Designing a minibinder against gamma-tocopherol methyltransferase

The target is gamma-tocopherol methyltransferase from a flowering plant (Pentapetalae), an enzyme that makes alpha-tocopherol, a form of vitamin E. The sequence used here may be only one domain of it.

Target sequence: MESGEHMPDKEKFVGELARVAAPGGTIILVTWCHRDLSPSQESLLPEEKELLNKICKAFYLPAWCSTADYVKLLQSNSLQDIKSADWSENVAPFWPAVIISALTWKGCTSVLRSGWKTIKAALAMPLMIEGYKKGLIKFAIITCRKPE

The starting design is a minibinder of 68 residues, mostly helical, with one short strand.

Starting design: MTEEEIVRELRKVRTLEDAEDFVRDVMESQAARPKTFEEALNFALSSMSFVAPDEDGKPVIVQFAFAQ

Co-folded model of the target and the binder:
Amino acid sequence: MESGEHMPDKEKFVGELARVAAPGGTIILVTWCHRDLSPSQESLLPEEKELLNKICKAFYLPAWCSTADYVKLLQSNSLQDIKSADWSENVAPFWPAVIISALTWKGCTSVLRSGWKTIKAALAMPLMIEGYKKGLIKFAIITCRKPE
Amino acid sequence: MTEEEIVRELRKVRTLEDAEDFVRDVMESQAARPKTFEEALNFALSSMSFVAPDEDGKPVIVQFAFAQ
Repeated sequence: MESGEHMPDKEKFVGELARVAAPGGTIILVTWCHRDLSPSQESLLPEEKELLNKICKAFYLPAWCSTADYVKLLQSNSLQDIKSADWSENVAPFWPAVIISALTWKGCTSVLRSGWKTIKAALAMPLMIEGYKKGLIKFAIITCRKPE
Repeated sequence: MTEEEIVRELRKVRTLEDAEDFVRDVMESQAARPKTFEEALNFALSSMSFVAPDEDGKPVIVQFAFAQ
């Protein structure tokens, strides 16, 4: 499991989901993740960390963990039947579509009327595309069940 | 999809395949809508979490989106 200051926030989040679910209930996570580490890796490569940091900073997102990290957190909360699907390719077309939307007349005026945060995020879109191409960025659907 | 329809469909989700179908329906519903650039960006950056049922038997939706 990759360590970092943001893992306690993920532990709290998963613990809250496990607490509020009814016995026998289903928990569904649909979230951005970074790629899983290979068994020989203790952390992402330095260049991967830098790219991911730039992405999260530009979009004002909390730091991401891997799909495997979420699975371990779910397991530590005694959740069962944990399954996941990698939907990275299913959502990848939205990034070019967002860029194309910005190139329309309405899109250009919308960006110009937006605050600095939106403009900064628009300029960071190539970083998301790079992350997808490198296999660093994943979009995961994870399901599990709370024991009876 | 309306909010009512979303909640109704969430209560039916039991398996990974159900969750995939649900997410697909949400994404297709959103793709069909005209959007400003900001709306399109927020949708592309969305994260969602559901608990169905919760302690009270109601699904809980937690969604993370690109900020304002």

Three parts of the binder meet the target. Helix 2 runs past the target's K83, S84, A85 and W87, with L16, E20, V23 and M27 facing them. Helix 3 sets F37, L41 and L45 against a largely greasy surface that includes V98, A102, A122 and F59. Strand 1 lies along a target strand, and the two backbones hydrogen-bond at M48 with V30 and at F50 with I28. Close by, V13 rests on I28 and F66 sits among F59, T118 and A121.

Everything below, the shapes as well as the verdicts, comes from computer prediction and not from the bench. Each design changes two residues of the parent, the best design so far, and replaces it only if it is predicted to bind better.

1. The first design makes two swaps, V to F at position 13 and V to I at position 23. With both applied, binding to the target is presumably much reduced, and the parent stays. In the parent, V13 in a loop touches the target's I28, while V23 on helix 2 nestles against V30, W87 and I141. The variant has no dependable modelled placement, so its new contacts can't be read. Both new side chains are larger, and a crowded fit may be the trouble, though the pair can't be separated.

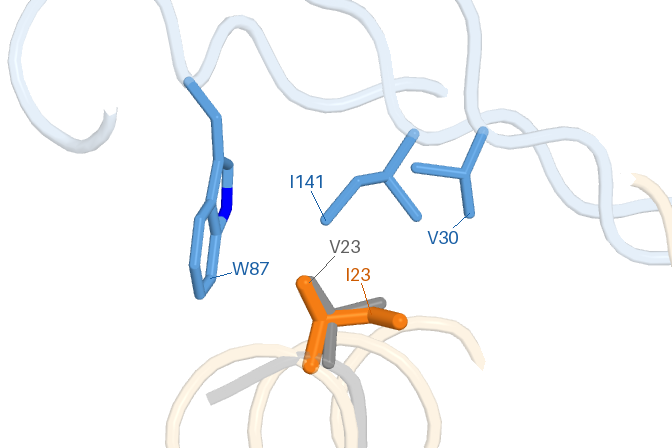
V to I at position 23, with the old side chain in gray, the new one in orange and the target's V30, W87 and I141 in blue. Throughout, dashed lines are the polar contacts of just the one model drawn; the description keeps to bonds found in a majority of the models.

2. Next come V to W at position 13 and E to S at position 55. What happens to predicted binding with this pair is that it goes down sharply, so neither swap is kept. V13 covers the target's I28, and E55, in a loop, only grazes V20 and A22. Again the model can't settle on where the binder sits. Tryptophan is far bulkier than valine, which may be too much for this spot. E55 had little contact to lose, but its part in the result remains unknown.

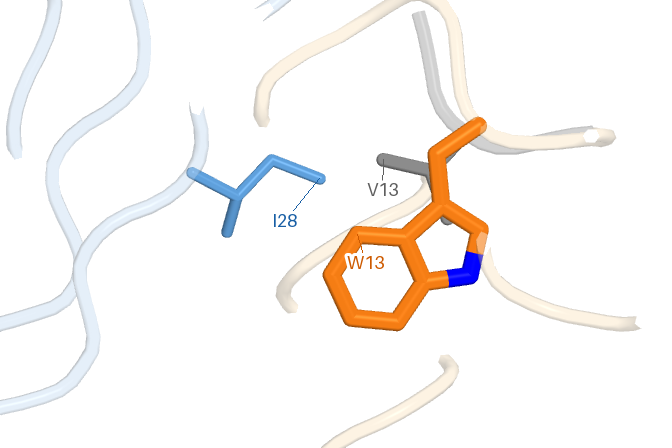
V to W at position 13, shown with the target's I28.

3. This design pairs A to L at position 19 with F to Y at position 66. For the variant, the modelled strength of binding shrinks by a large margin, and the parent is unchanged. A19, on helix 2, sits lightly near the target's I28, I141 and T143. F66, in a loop near the binder's end, lies against F59, T118 and A121. With no trustworthy pose for the variant, the contacts can't say which swap matters. One possibility is that leucine is too large where alanine sits so close to the target.

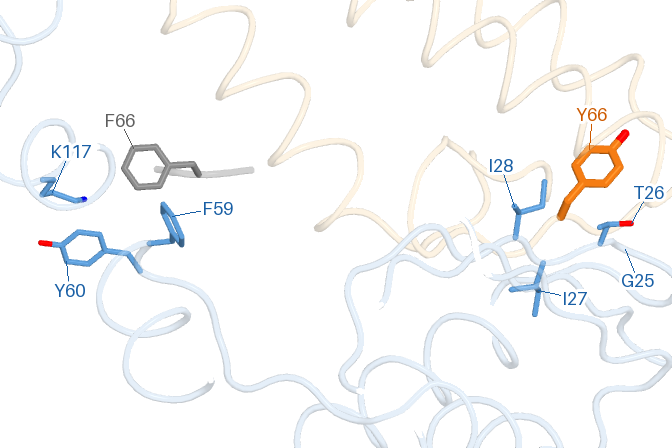
F to Y at position 66, with the variant laid onto the parent's pose, near the target's F59, Y60 and K117 and its strand from G25 to I28.

4. Here helix 2 gets two smaller side chains: L to V at position 16 and V to A at position 23. In silico, the variant's affinity declines steeply relative to the parent, which carries on. L16 spans the target's K83, S84, A85 and I141, and V23 fills in against V30, W87 and I141. The variant's position on the target is left uncertain. Both swaps trim greasy bulk from the same helix, so lost packing is a plausible cause, shared between them in unknown proportions.

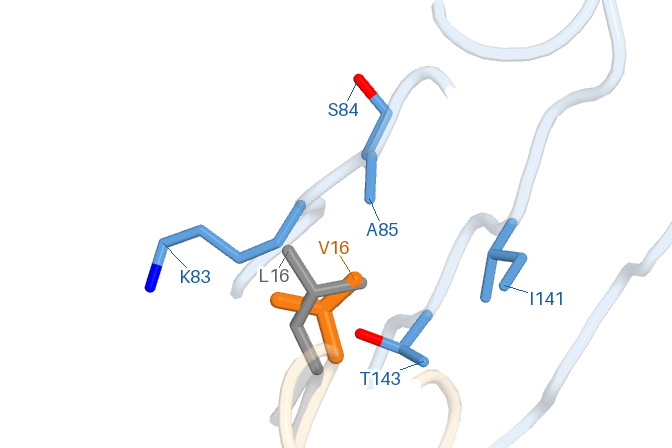
L to V at position 16, shown with the target's K83, S84, A85, I141 and T143.

5. Change: F to M at position 37 and A to M at position 40, both on helix 3. Effect on the binder's predicted hold on the target: neither tighter nor looser, so the parent remains. F37 packs against the target's V98, A102, V111, T118 and A122. M37 keeps the first three and gives up T118 and A122. A40 merely brushes V98, whereas M40 settles against it. The gain at 40 may offset the loss at 37, since methionine is greasy too.

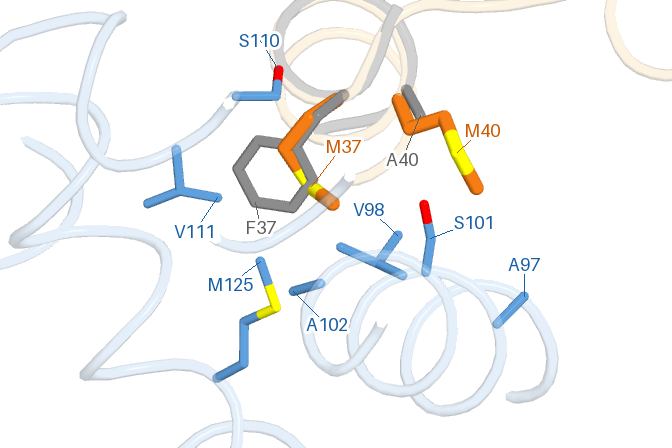
F to M at position 37 and A to M at position 40, shown with target residues including V98, A102, V111 and M125.

6. On strand 1, this design makes the swaps M to H at position 48 and S to L at position 49. Given both, the variant is expected to roughly equal the parent in binding the target, and it isn't carried forward. That is surprising beside the contacts. M48 shares a backbone hydrogen bond with the target's V30 and S49 touches F13, yet H48 and L49 hold nothing steadily. The whole pose shifts, and F50 loses both its backbone bond and its packing with I28. The contacts listed don't explain why the prediction holds level.

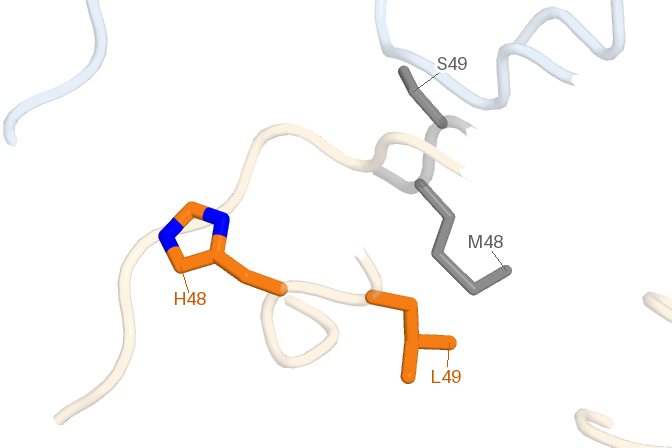
M to H at position 48 and S to L at position 49, with the old binder laid onto the new pose; no target residue is close enough to be drawn.

7. Two swaps are made together: E to Q at position 38 and S to V at position 49. With them applied, binding to the target is presumably enhanced, and this variant becomes the new parent. On helix 3, E38 only skims the target's S114 and T118, while Q38 hydrogen-bonds to T118. On strand 1, S49 touches F13, and V49 reaches both F13 and L17. Elsewhere L10, A19 and F22 now rest on I28, though L16 lets go of I141. Valine's greasy side chain plausibly suits F13 and L17 better than serine's polar one, but the credit can't be divided between the swaps.

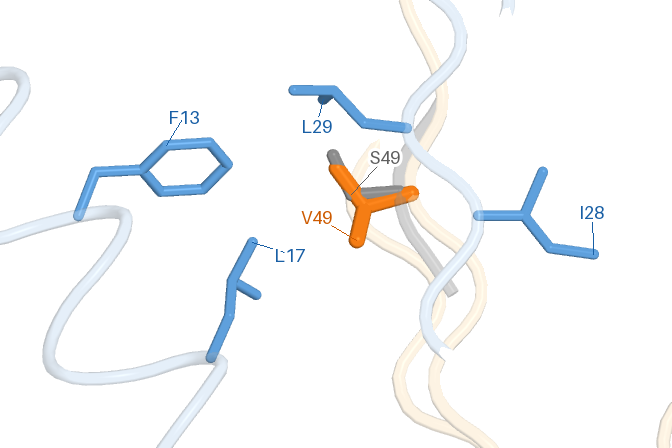
S to V at position 49, shown with the target's F13, L17, I28 and L29.

8. From the new parent, L goes to S at position 16 and F goes to W at position 43. What happens to predicted binding with these swaps is that it goes down, so both are dropped. L16 lies over the target's K83, S84 and A85, but S16 keeps only K83. W43, on helix 3, still packs on F94 just as F43 did. E20 also loses A85 and M27 loses F94, while V51 picks up I27. Serine is small and polar, so thinner packing along helix 2 is a reasonable suspect, though the tryptophan can't be cleared.

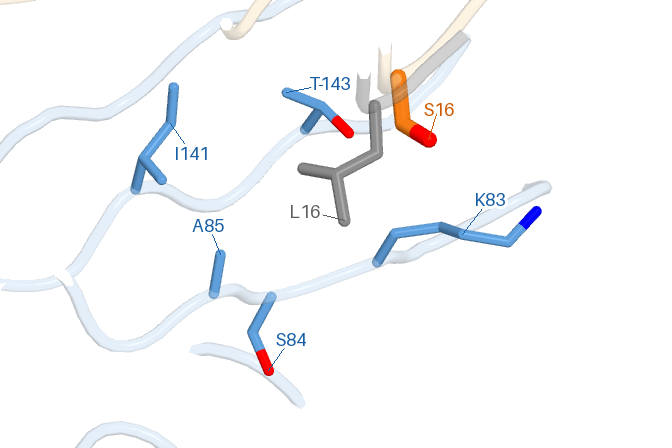
L to S at position 16, shown with the target's K83, S84, A85, I141 and T143.

9. The swaps here are S to P at position 47 and F to I at position 50. For this variant, the modelled strength of binding shrinks, and the parent holds its place. S47, in the loop before strand 1, hydrogen-bonds to the target's T31 and packs on it; P47 has no steady contact. F50 has a backbone bond and packing with I28, and I50 merely skims I28 and L29. L10, A19 and F22 leave I28 as well. Proline has no side-chain hydroxyl to replace serine's, which probably accounts for part of the loss.

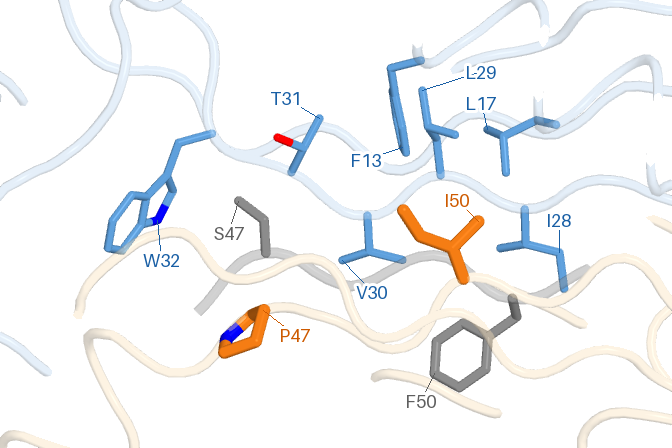
S to P at position 47 and F to I at position 50, shown with target residues including F13, I28, V30 and T31.

10. This design combines M to I at position 27 with F to G at position 50. In silico, the variant's affinity declines relative to the parent, which is kept. M27, on helix 2, packs on the target's F94 and F139; I27 keeps F94, gains W87 and loses F139. G50 retains the backbone hydrogen bond with I28 but no longer packs on it. A19 and F22 also come away from I28. Glycine has no side chain to cover I28, so that lost cover may well contribute.

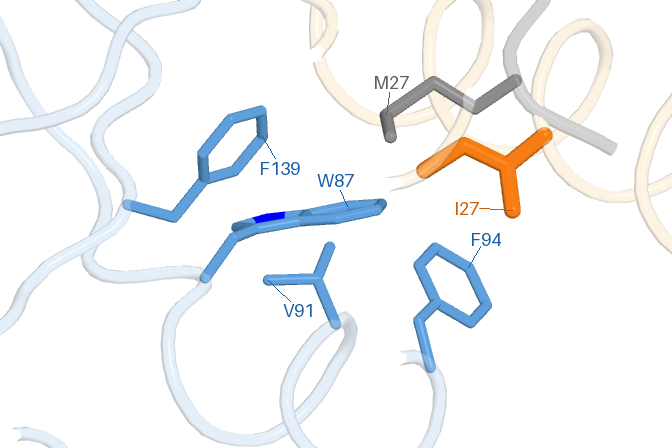
M to I at position 27, shown with the target's W87, V91, F94 and F139.

11. Change: F to L at position 50 and F to L at position 66. Effect on the binder's predicted hold on the target: looser, so the parent stays put. L50 keeps both the backbone bond and the packing with the target's I28. The visible change is at 66, where F66 spreads over F59, Y60, K117, T118 and A121 while L66 only grazes L61. Leucine lacks the broad aromatic ring, which could explain that loss. Even so, L10, A19 and F22 also leave I28, so position 50 isn't cleared.

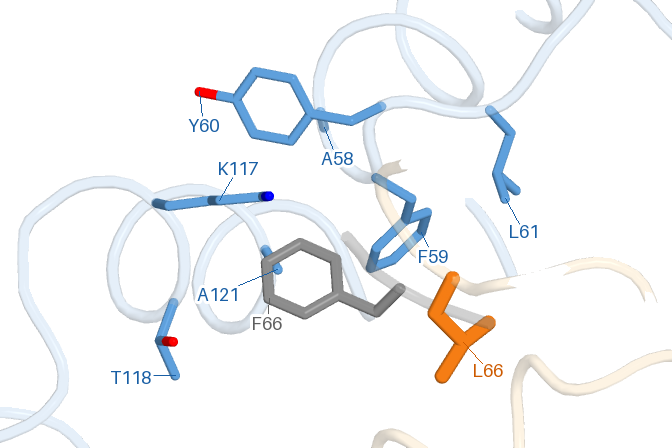
F to L at position 66, shown with target residues including F59, Y60, L61, K117 and A121.

12. Two neighbors on helix 2 change, A to L at position 19 and E to Y at position 20. Given both, the variant is expected to fall far short of the parent in binding the target, and the parent continues. A19 packs on the target's I28. E20 packs on A85 and W87 and hydrogen-bonds to W87. No reliable pose emerges for the variant. Both replacements are bulkier, so crowding is again a fair guess, but nothing here separates one from the other.

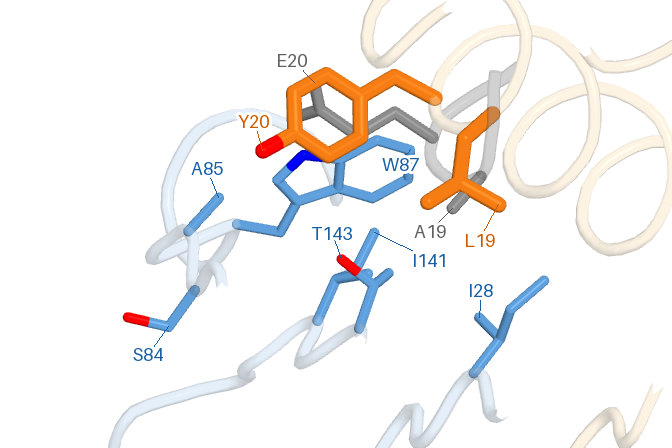
A to L at position 19 and E to Y at position 20, shown with target residues including I28, A85, W87 and I141.

13. This time the swaps are S to G at position 47 and V to S at position 49. With them applied, binding to the target is presumably reduced, and the parent is retained. S47 loses its hydrogen bond and packing with the target's T31, since G47 only skims F139. V49 gives up F13 and L17, and S49 finds no steady partner. The pose shifts, and I28 loses L10, A19 and F22. Glycine has no hydroxyl and serine is less greasy than valine, so both swaps may contribute.

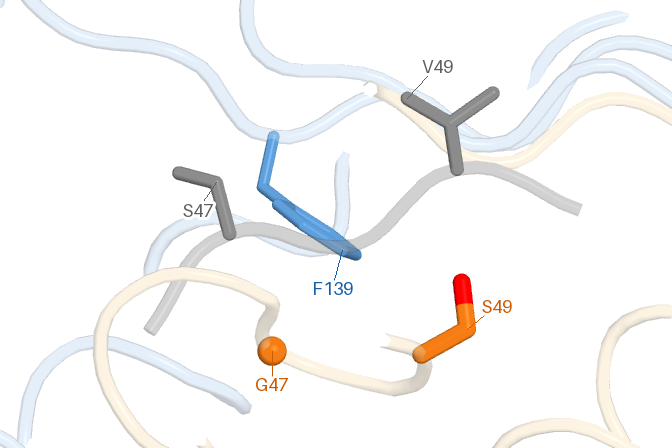
S to G at position 47 and V to S at position 49, with the old binder laid onto the new pose and the target's F139 drawn.

14. The pair here is A to Q at position 52 and F to Y at position 66. What happens to predicted binding with these swaps is that it goes up, and the variant becomes the parent. Q52 keeps the backbone bond with the target's T26, and its side chain adds hydrogen bonds to T26's backbone and side chain. Y66 trades F59, Y60, K117, T118 and A121 for L61 and P62. Some contacts disappear elsewhere: L10 with I28, L16 with S84 and E20 with A85. Glutamine's polar side chain offers bonding that alanine can't, a likely benefit, but the two swaps arrive together.

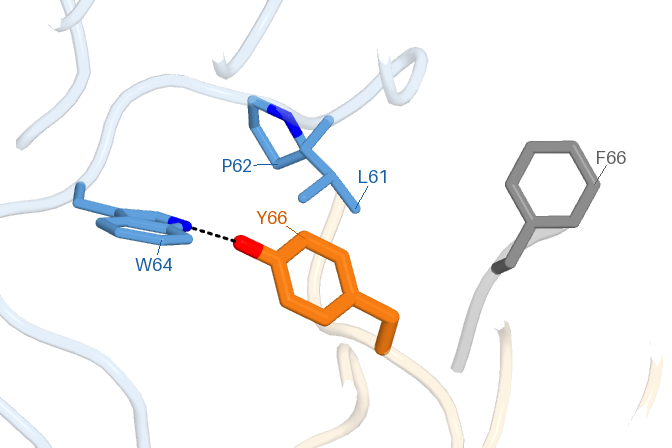
F to Y at position 66, with the old binder laid onto the new pose and the target's L61, P62 and W64 drawn.

15. Starting from that parent, this design swaps A to R at position 40 and A to L at position 67. For the variant, the modelled strength of binding persists, about level with the parent, so neither swap is adopted. A40 packs on the target's I99, whereas R40 only brushes A97, V98 and S101. L67 gains Y60 and A121, where A67 had no steady contact. A44 loses its backbone hydrogen bond to W32, while L16 regains S84 and E20 regains A85. Gains and losses may roughly cancel.

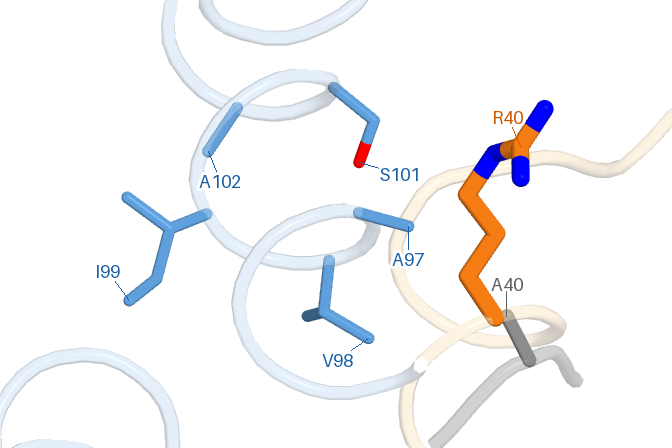
A to R at position 40, shown with the target's A97, V98, I99, S101 and A102.

16. Here the swaps are L to F at position 10 and M to R at position 27. In silico, the variant's affinity declines heavily relative to the parent, which goes on unchanged. L10, on helix 1, scarcely meets the target's I28. M27 sits among F94, W95 and F139. The variant has no pose worth trusting. Arginine brings a positive charge into an aromatic, greasy patch that suited methionine, a probable problem, though the swap at 10 might also matter.

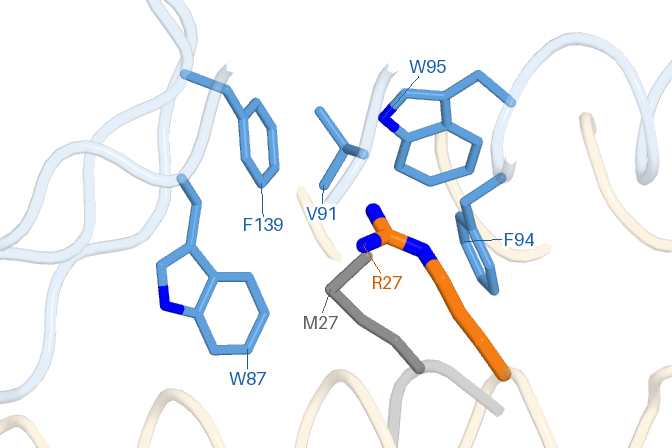
M to R at position 27, with the variant laid onto the parent's pose, near the target's W87, V91, F94, W95 and F139.

17. Change: F to A at position 37 and F to H at position 43, both on helix 3. Effect on the binder's predicted hold on the target: looser, and the parent stands. F37 packs on I99, L103, V111, T118 and A122. A37 keeps only V111 from that set, adding S110 through packing and a backbone hydrogen bond. F43 covers W95 and V98, while H43 has no steady contact. Alanine is much smaller and histidine more polar than phenylalanine, so lost greasy cover is the likely reason, with the shares unknown.

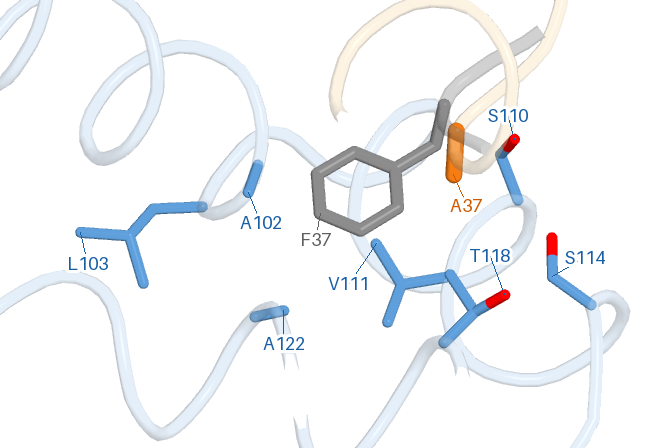
F to A at position 37, shown with target residues including A102, L103, V111, T118 and A122.

18. On helix 2, this design makes the swaps A to P at position 19 and E to N at position 20. Given both, the variant is expected to fall far short of the parent in binding the target, so the parent is kept. P19 still packs on I28 and adds T143. N20 stays against W87 but loses the hydrogen bond that E20 makes there. V13 also leaves I28 and L16 leaves A85. These modest losses don't fully explain so large a drop. Proline commonly disturbs helices, which may be part of it.

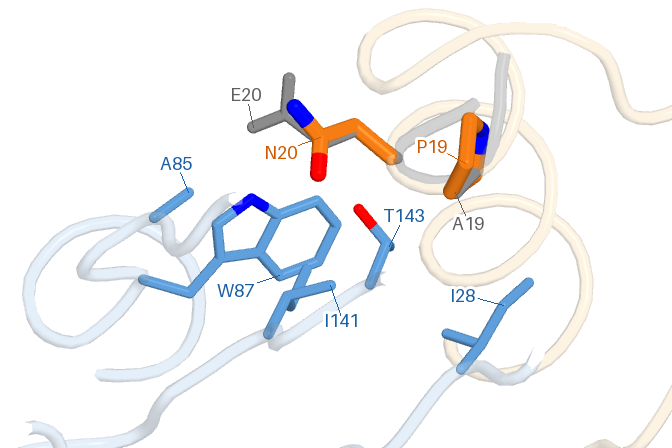
A to P at position 19 and E to N at position 20, shown with the target's I28, A85, W87, I141 and T143.

19. This design trims helix 3 with A to G at position 40 and L to V at position 45. With both applied, binding to the target is presumably reduced, and the parent is not replaced. A40 packs on I99, but G40 has no steady contact. L45 rests on F59 and L61, while V45 keeps F59 and exchanges L61 for W95. A44 loses its backbone bond to W32, although Q38 regains its hydrogen bond to T118. Glycine also tends to loosen helices, so it may add to the lost packing.

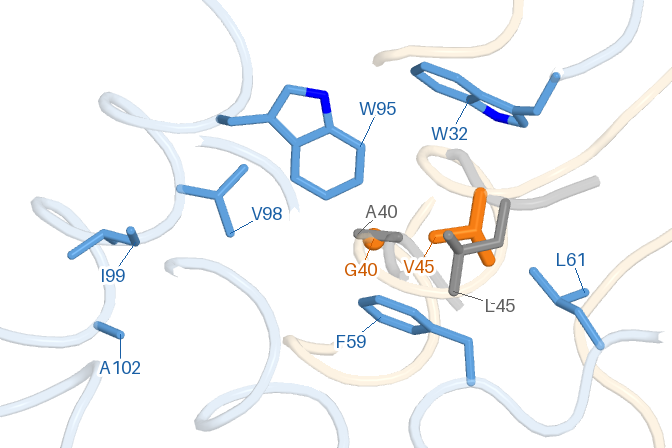
A to G at position 40 and L to V at position 45, shown with target residues including F59, L61, W95 and I99.

The best design overall is therefore the parent that emerged with Q52 and Y66. It carries four changes from the start: E to Q at 38, S to V at 49, A to Q at 52 and F to Y at 66. It is predicted to bind far better than the starting design.

Final design: MTEEEIVRELRKVRTLEDAEDFVRDVMESQAARPKTFQEALNFALSSMVFVQPDEDGKPVIVQFAYAQ

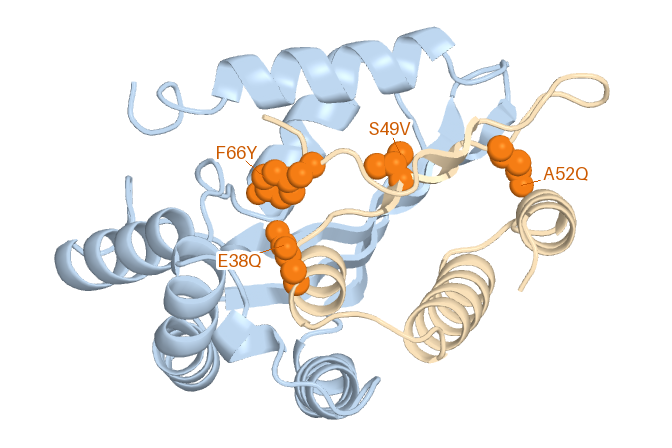
The whole final complex, with the target in pale blue, the binder in pale orange and the side chains that differ from the start as orange spheres.

What does this target want from a binder? The predictions favor a strand that pairs with the target's strand from T26 to V30, with helices covering the greasy surfaces on either side.

On strand 1, keep the backbone bonds at 48 and 50. Phenylalanine is the safest choice at 50: isoleucine, glycine and leucine all came in designs predicted to be worse, though always with a partner swap. At 49, valine suits F13 and L17. Serine at 47 reaches T31, and neither proline nor glycine kept that bond. Just past the strand, a polar, hydrogen-bonding side chain at 52 suits T26.

On helix 2, keep leucine at 16, valine at 23 and a greasy, flexible methionine at 27, and avoid charge at 27. Keep alanine at 19 and glutamate at 20, where E20 bonds to W87. Every change at 19 came with a steep predicted loss, but each had a partner. The nearby loop position 13 favors a small valine over large aromatics.

On helix 3, large greasy side chains serve best at 37, 43 and 45. Methionine is tolerated at 37 alongside a methionine at 40, while alanine at 37 appeared in a weaker design. Position 40 is more forgiving, though glycine there is doubtful. Glutamine at 38 came with an improvement, but its bond to T118 is absent from the final model, so its value is uncertain.

At 66, an aromatic looks preferable to leucine. Tyrosine appears in both a much weaker design and the best one, so its effect seems to depend on its partners.